Engineer: The target is a TF-B3 domain-containing protein from Ceratodon purpureus.

Target sequence: MDEQDEQEVAEIEDVRQFYFTVNMLTRSRRTHLEIPEAFTDKTGWPTCEECALVTSSSDRRDWPVHFRFEDVGGGKRTARSVGHGWTVFLRDQNVKSGSLLILEVMDSRSLAVTICHPDSPRKHVVKTQEAALRRRSDGPVFTKTVRASHLRPGLAARLDLPTSYWREVGAERFRDTWFTLVGPLSAVRVKSAAYVTPTQTFCYLSRGWSDFVALNDFKLGDTLQFAAVGTAEFNVSLS

Starting minibinder: GLTIAEIFSLAESYLRHLDEILERTGDPARTIRLLSVVYRVLVDSIRRASDDSSAYEERLRRRFEPRLRRYRRADRAAR

Analyst: All structures and binding outcomes here are predictions from modelled interfaces, not measurements.

Engineer: What happens with binder mutations Arg33 to Phe and Arg40 to Phe in helix 2, plus Glu65 to Gln in helix 3?

Analyst: The variant is a better predicted binder and becomes the incumbent, the design that subsequent mutations build on. Binder Arg33 lay against the target's Arg16, positive charge beside positive charge, whereas Phe33 rests on target Val15, Tyr19 and Glu104. Binder position 40 moves from target Val15 to Ile12, Glu13 and Asp14, and position 65 leaves target Val9 to graze Ale10's position as the binder shifts. Trading repulsion for aromatic packing plausibly helps, but no mutation is tested alone.

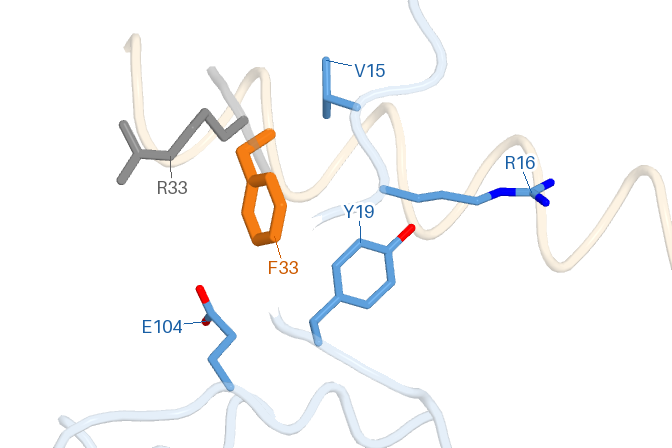
Arg33 to Phe, with the old side chain gray, the new one orange, and target Val15, Arg16, Tyr19 and Glu104 blue. Dashes in these pictures mark polar contacts in a single prediction; the text counts only contacts that most of the models share.

Engineer: How about binder Glu20 to Asp in helix 1 and Val41 to Leu in helix 2?

Analyst: Computed binding goes down sharply, so the incumbent stays. Binder Val41 sat against target Thr21 and Leu100, while Glu20 only brushed target Ser120. The variant cannot be placed reliably, leaving no new contacts to interpret. Leucine may be too bulky for the valine's site, though that is conjecture.

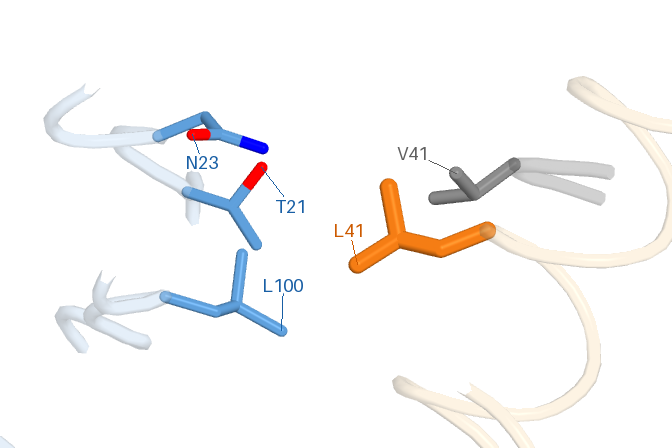
Val41 to Leu, with target Thr21, Asn23 and Leu100.

Engineer: And binder His17 to Ser in helix 1, with Arg63 to Ile in helix 3?

Analyst: This variant ranks far higher and is the new incumbent. Like the histidine, Ser17 touches target Cys116, but its hydrogen bond goes to the target backbone at His117 instead of Ile115. Ile63 meets target Leu185, where arginine had no lasting partner. The binder repositions, bringing its Leu35 onto target Ile12 and its Pro66 and Arg67 onto target Leu215. Both the smaller polar side chain and the added hydrophobic contact may contribute.

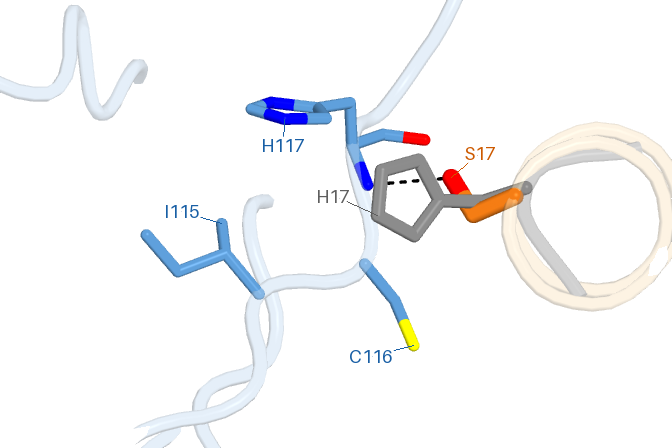
His17 to Ser beside target Ile115, Cys116 and His117, with the old binder overlaid on the new pose.

Engineer: What do binder Ala5 to Asp in helix 1 and Arg59 to Gln in helix 3 do?

Analyst: They are predicted to be tolerated, with no gain to carry forward. Binder position 5 makes no persistent contact either way. Gln59 gives up the arginine's hydrogen bond to the backbone of target Lys127, which suggests that bond is dispensable.

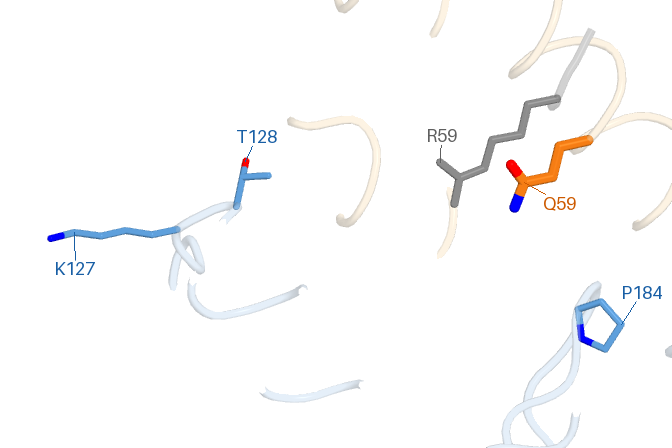
Arg59 to Gln, with target Lys127, Thr128 and Pro184.

Engineer: Suppose the binder takes Leu10 to Ser and Tyr14 to His in helix 1, plus Val41 to Ala.

Analyst: It comes out far behind in the prediction and is dropped. Ser10 loses the leucine's contact with target Pro118. His14 still reaches target Leu100 and Cys116, but lacks the tyrosine's contact with His117 and its hydrogen bond to the Gly98 backbone. Ala41 keeps target Leu100 and loses Thr21. Each side chain shrinks, so thinner packing is a likely cause, although the blame cannot be divided.

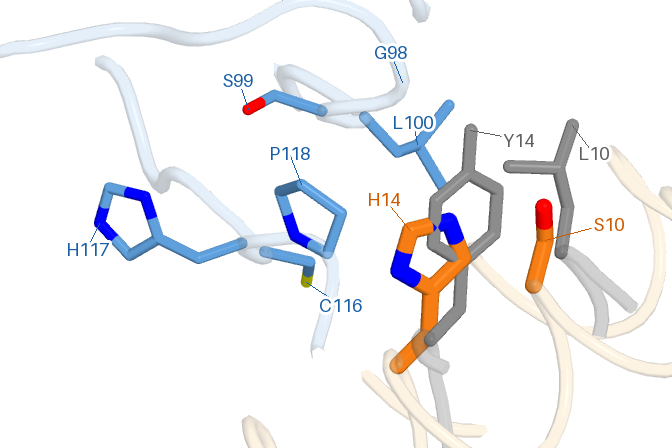
Tyr14 to His and Leu10 to Ser, with target Gly98, Leu100, Cys116, His117 and Pro118.

Engineer: What about binder Phe33 to Trp, with Arg70 to His in helix 3?

Analyst: The variant ranks about level, and the incumbent remains. Trp33 keeps target Tyr19 and Glu104 and exchanges Val15 for Ile102, so this surface seems to accept either aromatic side chain. His70 replaces a salt bridge to target Asp211 with packing against Leu215.

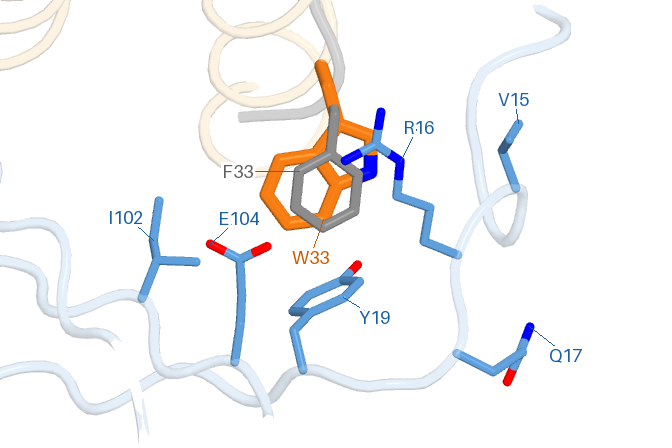
Phe33 to Trp among target Val15, Tyr19, Ile102 and Glu104.

Engineer: And returning binder Phe40 to Arg, alongside Arg76 to Glu in helix 3?

Analyst: Computed binding is essentially unchanged, and neither is kept. In place of the ring's packing, Arg40 forms a hydrogen bond to the backbone of target Ile12 and a salt bridge with Asp14. This acidic target loop apparently accommodates a positive charge as well as a ring. Binder position 76 has no regular partner in either form.

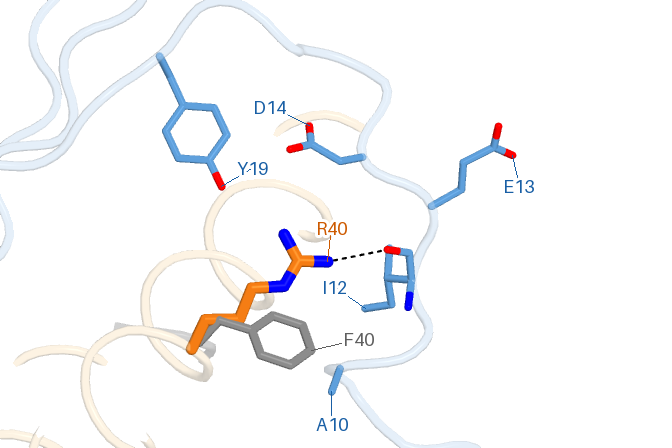
Phe40 to Arg, with target Ile12, Glu13 and Asp14.

Engineer: How do binder Phe8 to Glu and Arg16 to Tyr, both in helix 1, fare?

Analyst: They come out about even in the prediction, leaving the incumbent in place. Neither original residue engaged the target consistently, and nor does Glu8. Tyr16 now lies against target Ser120 and Arg122, while binder Leu35 leaves target Ile12. A new contact need not bring a net benefit.

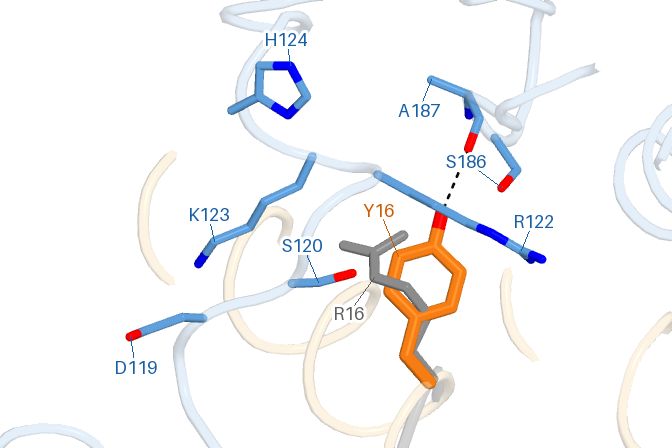
Arg16 to Tyr, with target Asp119, Ser120, Arg122 and Lys123.

Engineer: What follows from binder Arg24 to Lys in helix 1 and Arg73 to Tyr in helix 3?

Analyst: The variant ranks much the same and is not adopted. Lys24 loses a faint touch on target Ser56, and Tyr73 forfeits a salt bridge to target Asp5. The binder resettles, gaining hydrogen bonds to target Ser120 and a salt bridge from its Glu23 to target Lys123, which may compensate.

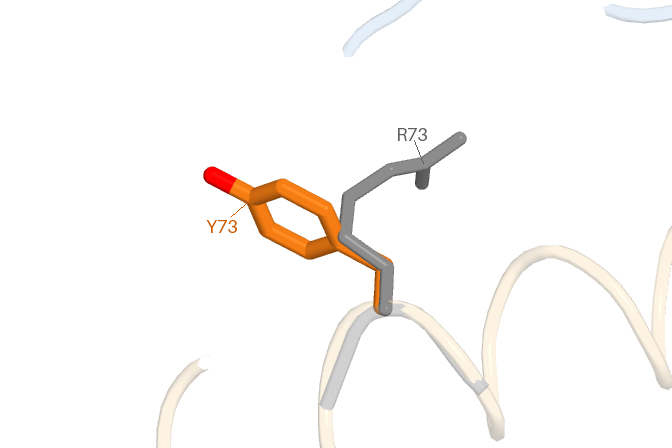
Arg73 to Tyr, with the old binder overlaid on the new pose and no target residue near enough to draw.

Engineer: Take binder Leu18 to Asn, Arg30 to Lys and Arg69 to Phe, in helices 1, 2 and 3 respectively.

Analyst: That is a poorer predicted binder, so it is discarded. Asn18 loses a light contact with target Cys116. Lys30 preserves the salt bridge to target Glu104, but loses the hydrogen bond to Thr114 and approaches the target's positive Arg16. Arg69 skimmed target Asp5, Glu8, Ala10 and Asp217, a mostly acidic group that Phe69 does not engage. The binder also moves off target Leu215. Any of these changes could matter.

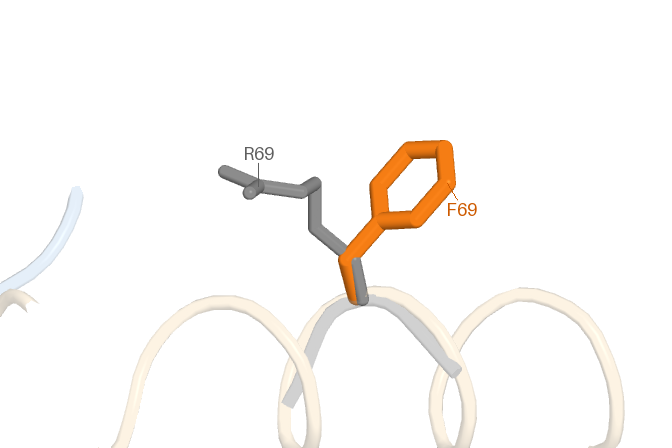
Arg69 to Phe, with the old binder superimposed on the new pose and no target residue within drawing range.

Engineer: What about binder Phe8 to Leu, with Arg30 to Ser and Val38 to Ile in helix 2?

Analyst: The set is predicted to be tolerated, without displacing the incumbent. Leu8 grazes target Leu215, and Ile38 presses on target Cys116, which valine only just reached. Ser30 gives up target Glu104 and Thr114 for a hydrogen bond to Arg16. The salt bridge therefore looks replaceable, at least in this combination.

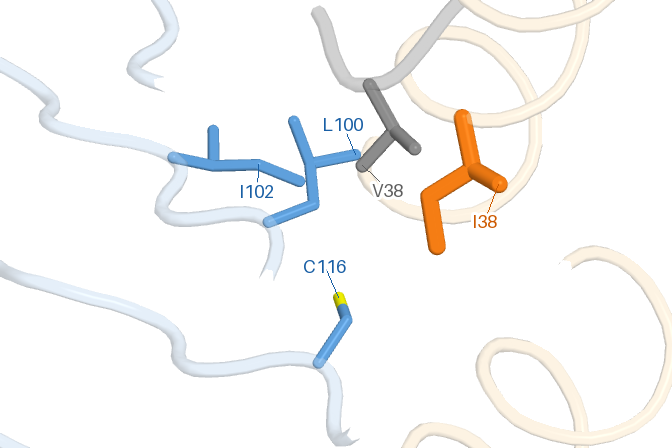
Val38 to Ile, with target Leu100, Ile102 and Cys116.

Engineer: And binder Ser13 to His with Tyr14 to Val, neighbours in helix 1?

Analyst: The pair is predicted to be severely damaging and is rejected. Ser13 rested on target Pro118, while Tyr14 spanned target Gly98, Leu100, Cys116 and His117. No trustworthy arrangement emerges for the variant. Valine lacks tyrosine's reach and hydroxyl, a plausible explanation given the earlier loss involving binder His14, but crowding by His13 is also possible.

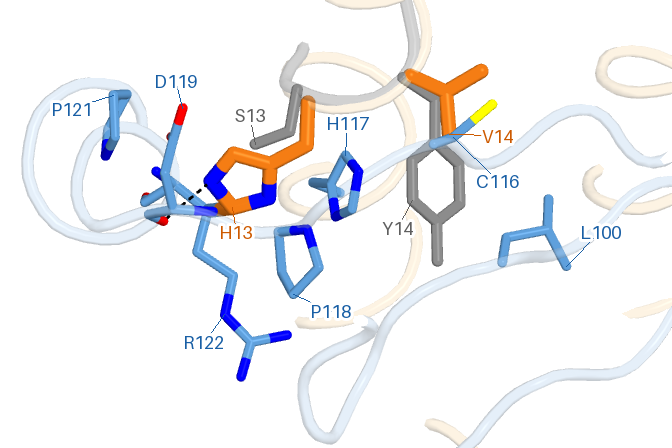
Ser13 to His and Tyr14 to Val, with target Leu100, Cys116, His117 and Pro118.

Engineer: How does the binder respond to Glu12 to Phe, Leu34 to Gln and Arg72 to Lys, one in each helix?

Analyst: Computed binding holds about steady, and the incumbent stands. Phe12 trades a hydrogen bond to target Ser186 for packing against Leu185, Leu215 and Asp217. Gln34 stays on target Thr114, adds a hydrogen bond to it and reaches Ile102, while binder Arg30 loses its own bond to that threonine. Lys72 touches target Glu8 instead of bonding to the Glu11 backbone. Gains and losses may cancel as the binder shifts.

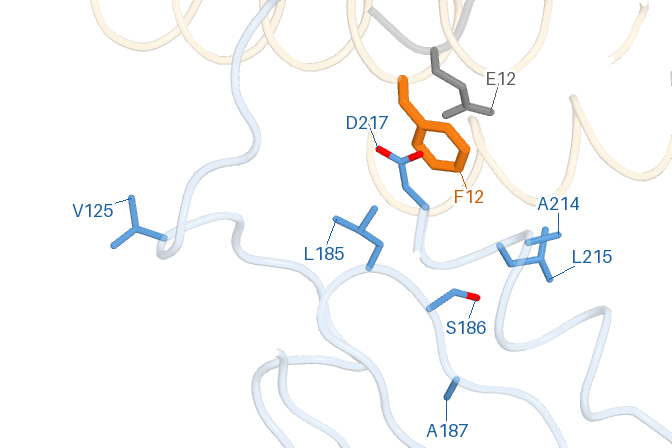
Glu12 to Phe, with target Leu185, Ser186, Leu215 and Asp217.

Engineer: What of binder Leu10 to Thr, with Arg62 to Leu in helix 3?

Analyst: The variant ranks lower and is set aside. Leu10 leaned on target Pro118 and Arg62 on target Leu185, and neither replacement holds a contact. In the altered placement, binder Pro66 and Arg67 also leave target Leu215. A new salt bridge from binder Arg76 to target Glu8 apparently cannot make up for the lost packing.

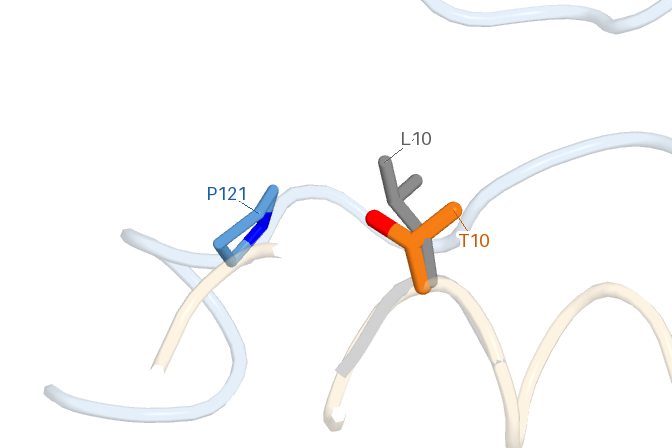
Leu10 to Thr near target Pro121, with the old binder overlaid on the new pose.

Engineer: And Leu2 to Val in the binder's opening loop, together with Ser13 to Asn?

Analyst: This is a comparable predicted binder, so the incumbent continues. Val2 retains the contact with target Leu25. Asn13 stays on target Pro118, bonds to its backbone and also touches Asp119. Binder position 13 thus seems able to take a somewhat larger polar residue.

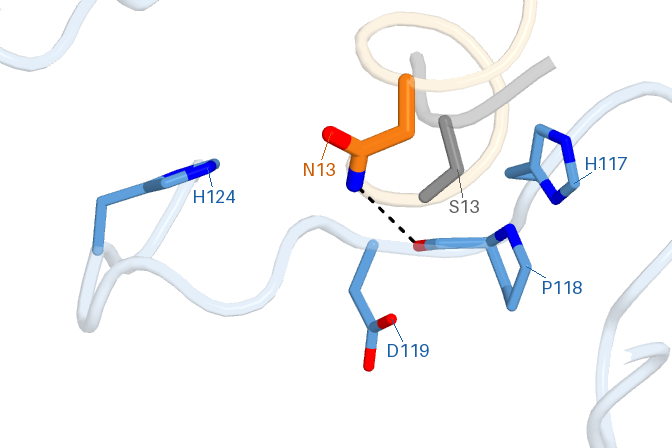
Ser13 to Asn, with target His117, Pro118 and Asp119.

Engineer: Consider binder Leu10 to Ala, Ser17 to Gly and Ile21 to Gln, all in helix 1.

Analyst: Computed binding falls steeply, and none is retained. Ala10 loses target Pro118, Gly17 loses target Cys116 and the His117 backbone bond, and Gln21 loses a marginal contact with target Thr114. Glycine may also loosen the helix. Serine, threonine and alanine at binder position 10 all appear in poorer variants, which points to a role for the leucine, though always amid other mutations.

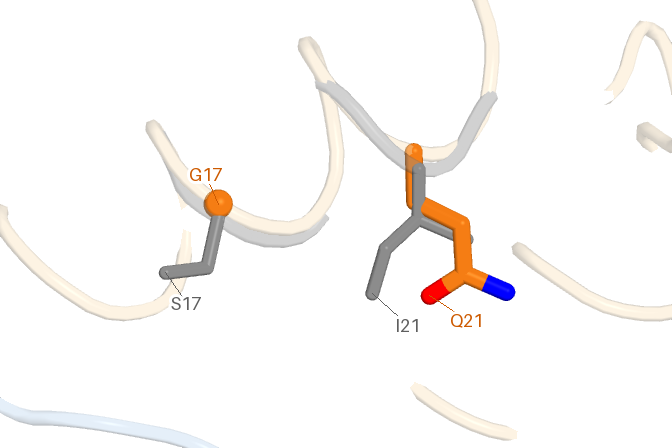
Ser17 to Gly and Ile21 to Gln, with the old binder laid over the new pose and no target residue close enough to show.

Engineer: What happens with binder Ser9 to Leu in helix 1, Phe40 to Leu, and Arg67 to Glu in helix 3?

Analyst: The prediction puts the variant roughly level, and it is not taken up. Like the serine, Leu9 only skims target Pro121, now along with Val125 and Leu185. Leu40 leaves the target's acidic loop and just brushes its Tyr19. Glu67 exchanges target Leu215 for a salt bridge with Arg122, perhaps offsetting the lost packing.

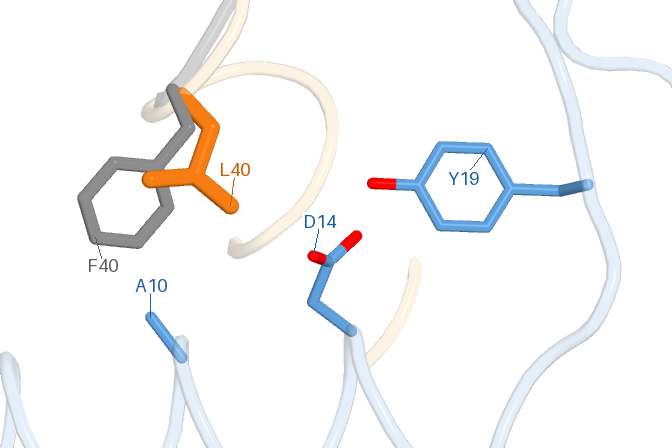
Phe40 to Leu with target Ala10, Asp14 and Tyr19, the old binder superimposed on the new pose.

Engineer: And binder Ala5 to Gln, Phe40 to Tyr and Arg72 to Leu?

Analyst: They are predicted to be tolerated but bring no advance, so the incumbent stays. Gln5 remains unengaged, Tyr40 loses the phenylalanine's hold on target Ile12, Glu13 and Asp14, and Leu72 swaps the backbone bond to target Glu11 for a slight touch on Asp5. Binder Arg70 gains target Leu215, but the contacts do not readily explain why the losses cost so little.

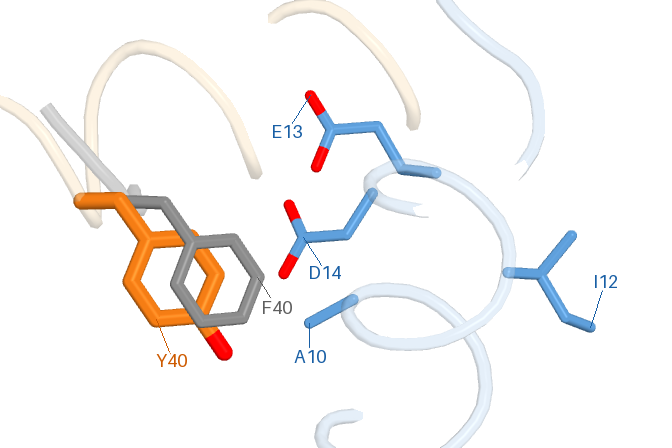
Phe40 to Tyr, with target Ala10, Ile12, Glu13 and Asp14.

Engineer: Which design is best overall?

Analyst: The one carrying His17 to Ser, Arg33 to Phe, Arg40 to Phe, Arg63 to Ile and Glu65 to Gln. It is a far better predicted binder than the start, with a confidently modelled interface.

Final sequence: GLTIAEIFSLAESYLRSLDEILERTGDPARTIFLLSVVYFVLVDSIRRASDDSSAYEERLRRIFQPRLRRYRRADRAAR

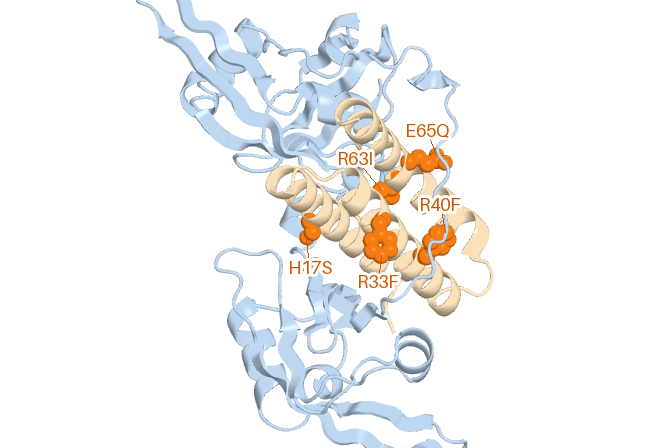
The whole final complex, with the target pale blue, the binder pale orange and side chains that differ from the start as orange spheres.

Engineer: So what does this target want from a binder?

Analyst: Because the mutations come in groups, each assignment is an inference. In binder helix 1, the predictions favor a sizeable hydrophobic residue, Leu10, against target Pro118. They favor Tyr14, whose ring and hydroxyl suit target Leu100, Cys116 and the Gly98 backbone, and a small hydrogen-bonding residue, Ser17, beside the backbone of target His117.

In helix 2, they favor an aromatic residue at position 33 over target Tyr19, and a compact valine at 41 against target Thr21 and Leu100. In helix 3, they favor packing against target Leu185, supplied by binder Arg62 and the hydrophobic Ile63. Binder positions 5, 8, 40 and 72 accept varied chemistry.

The predictions argue against shrinking binder Leu10 or Tyr14, putting glycine at 17, changing the size of Val41, or placing a positive charge close to the target's Arg16.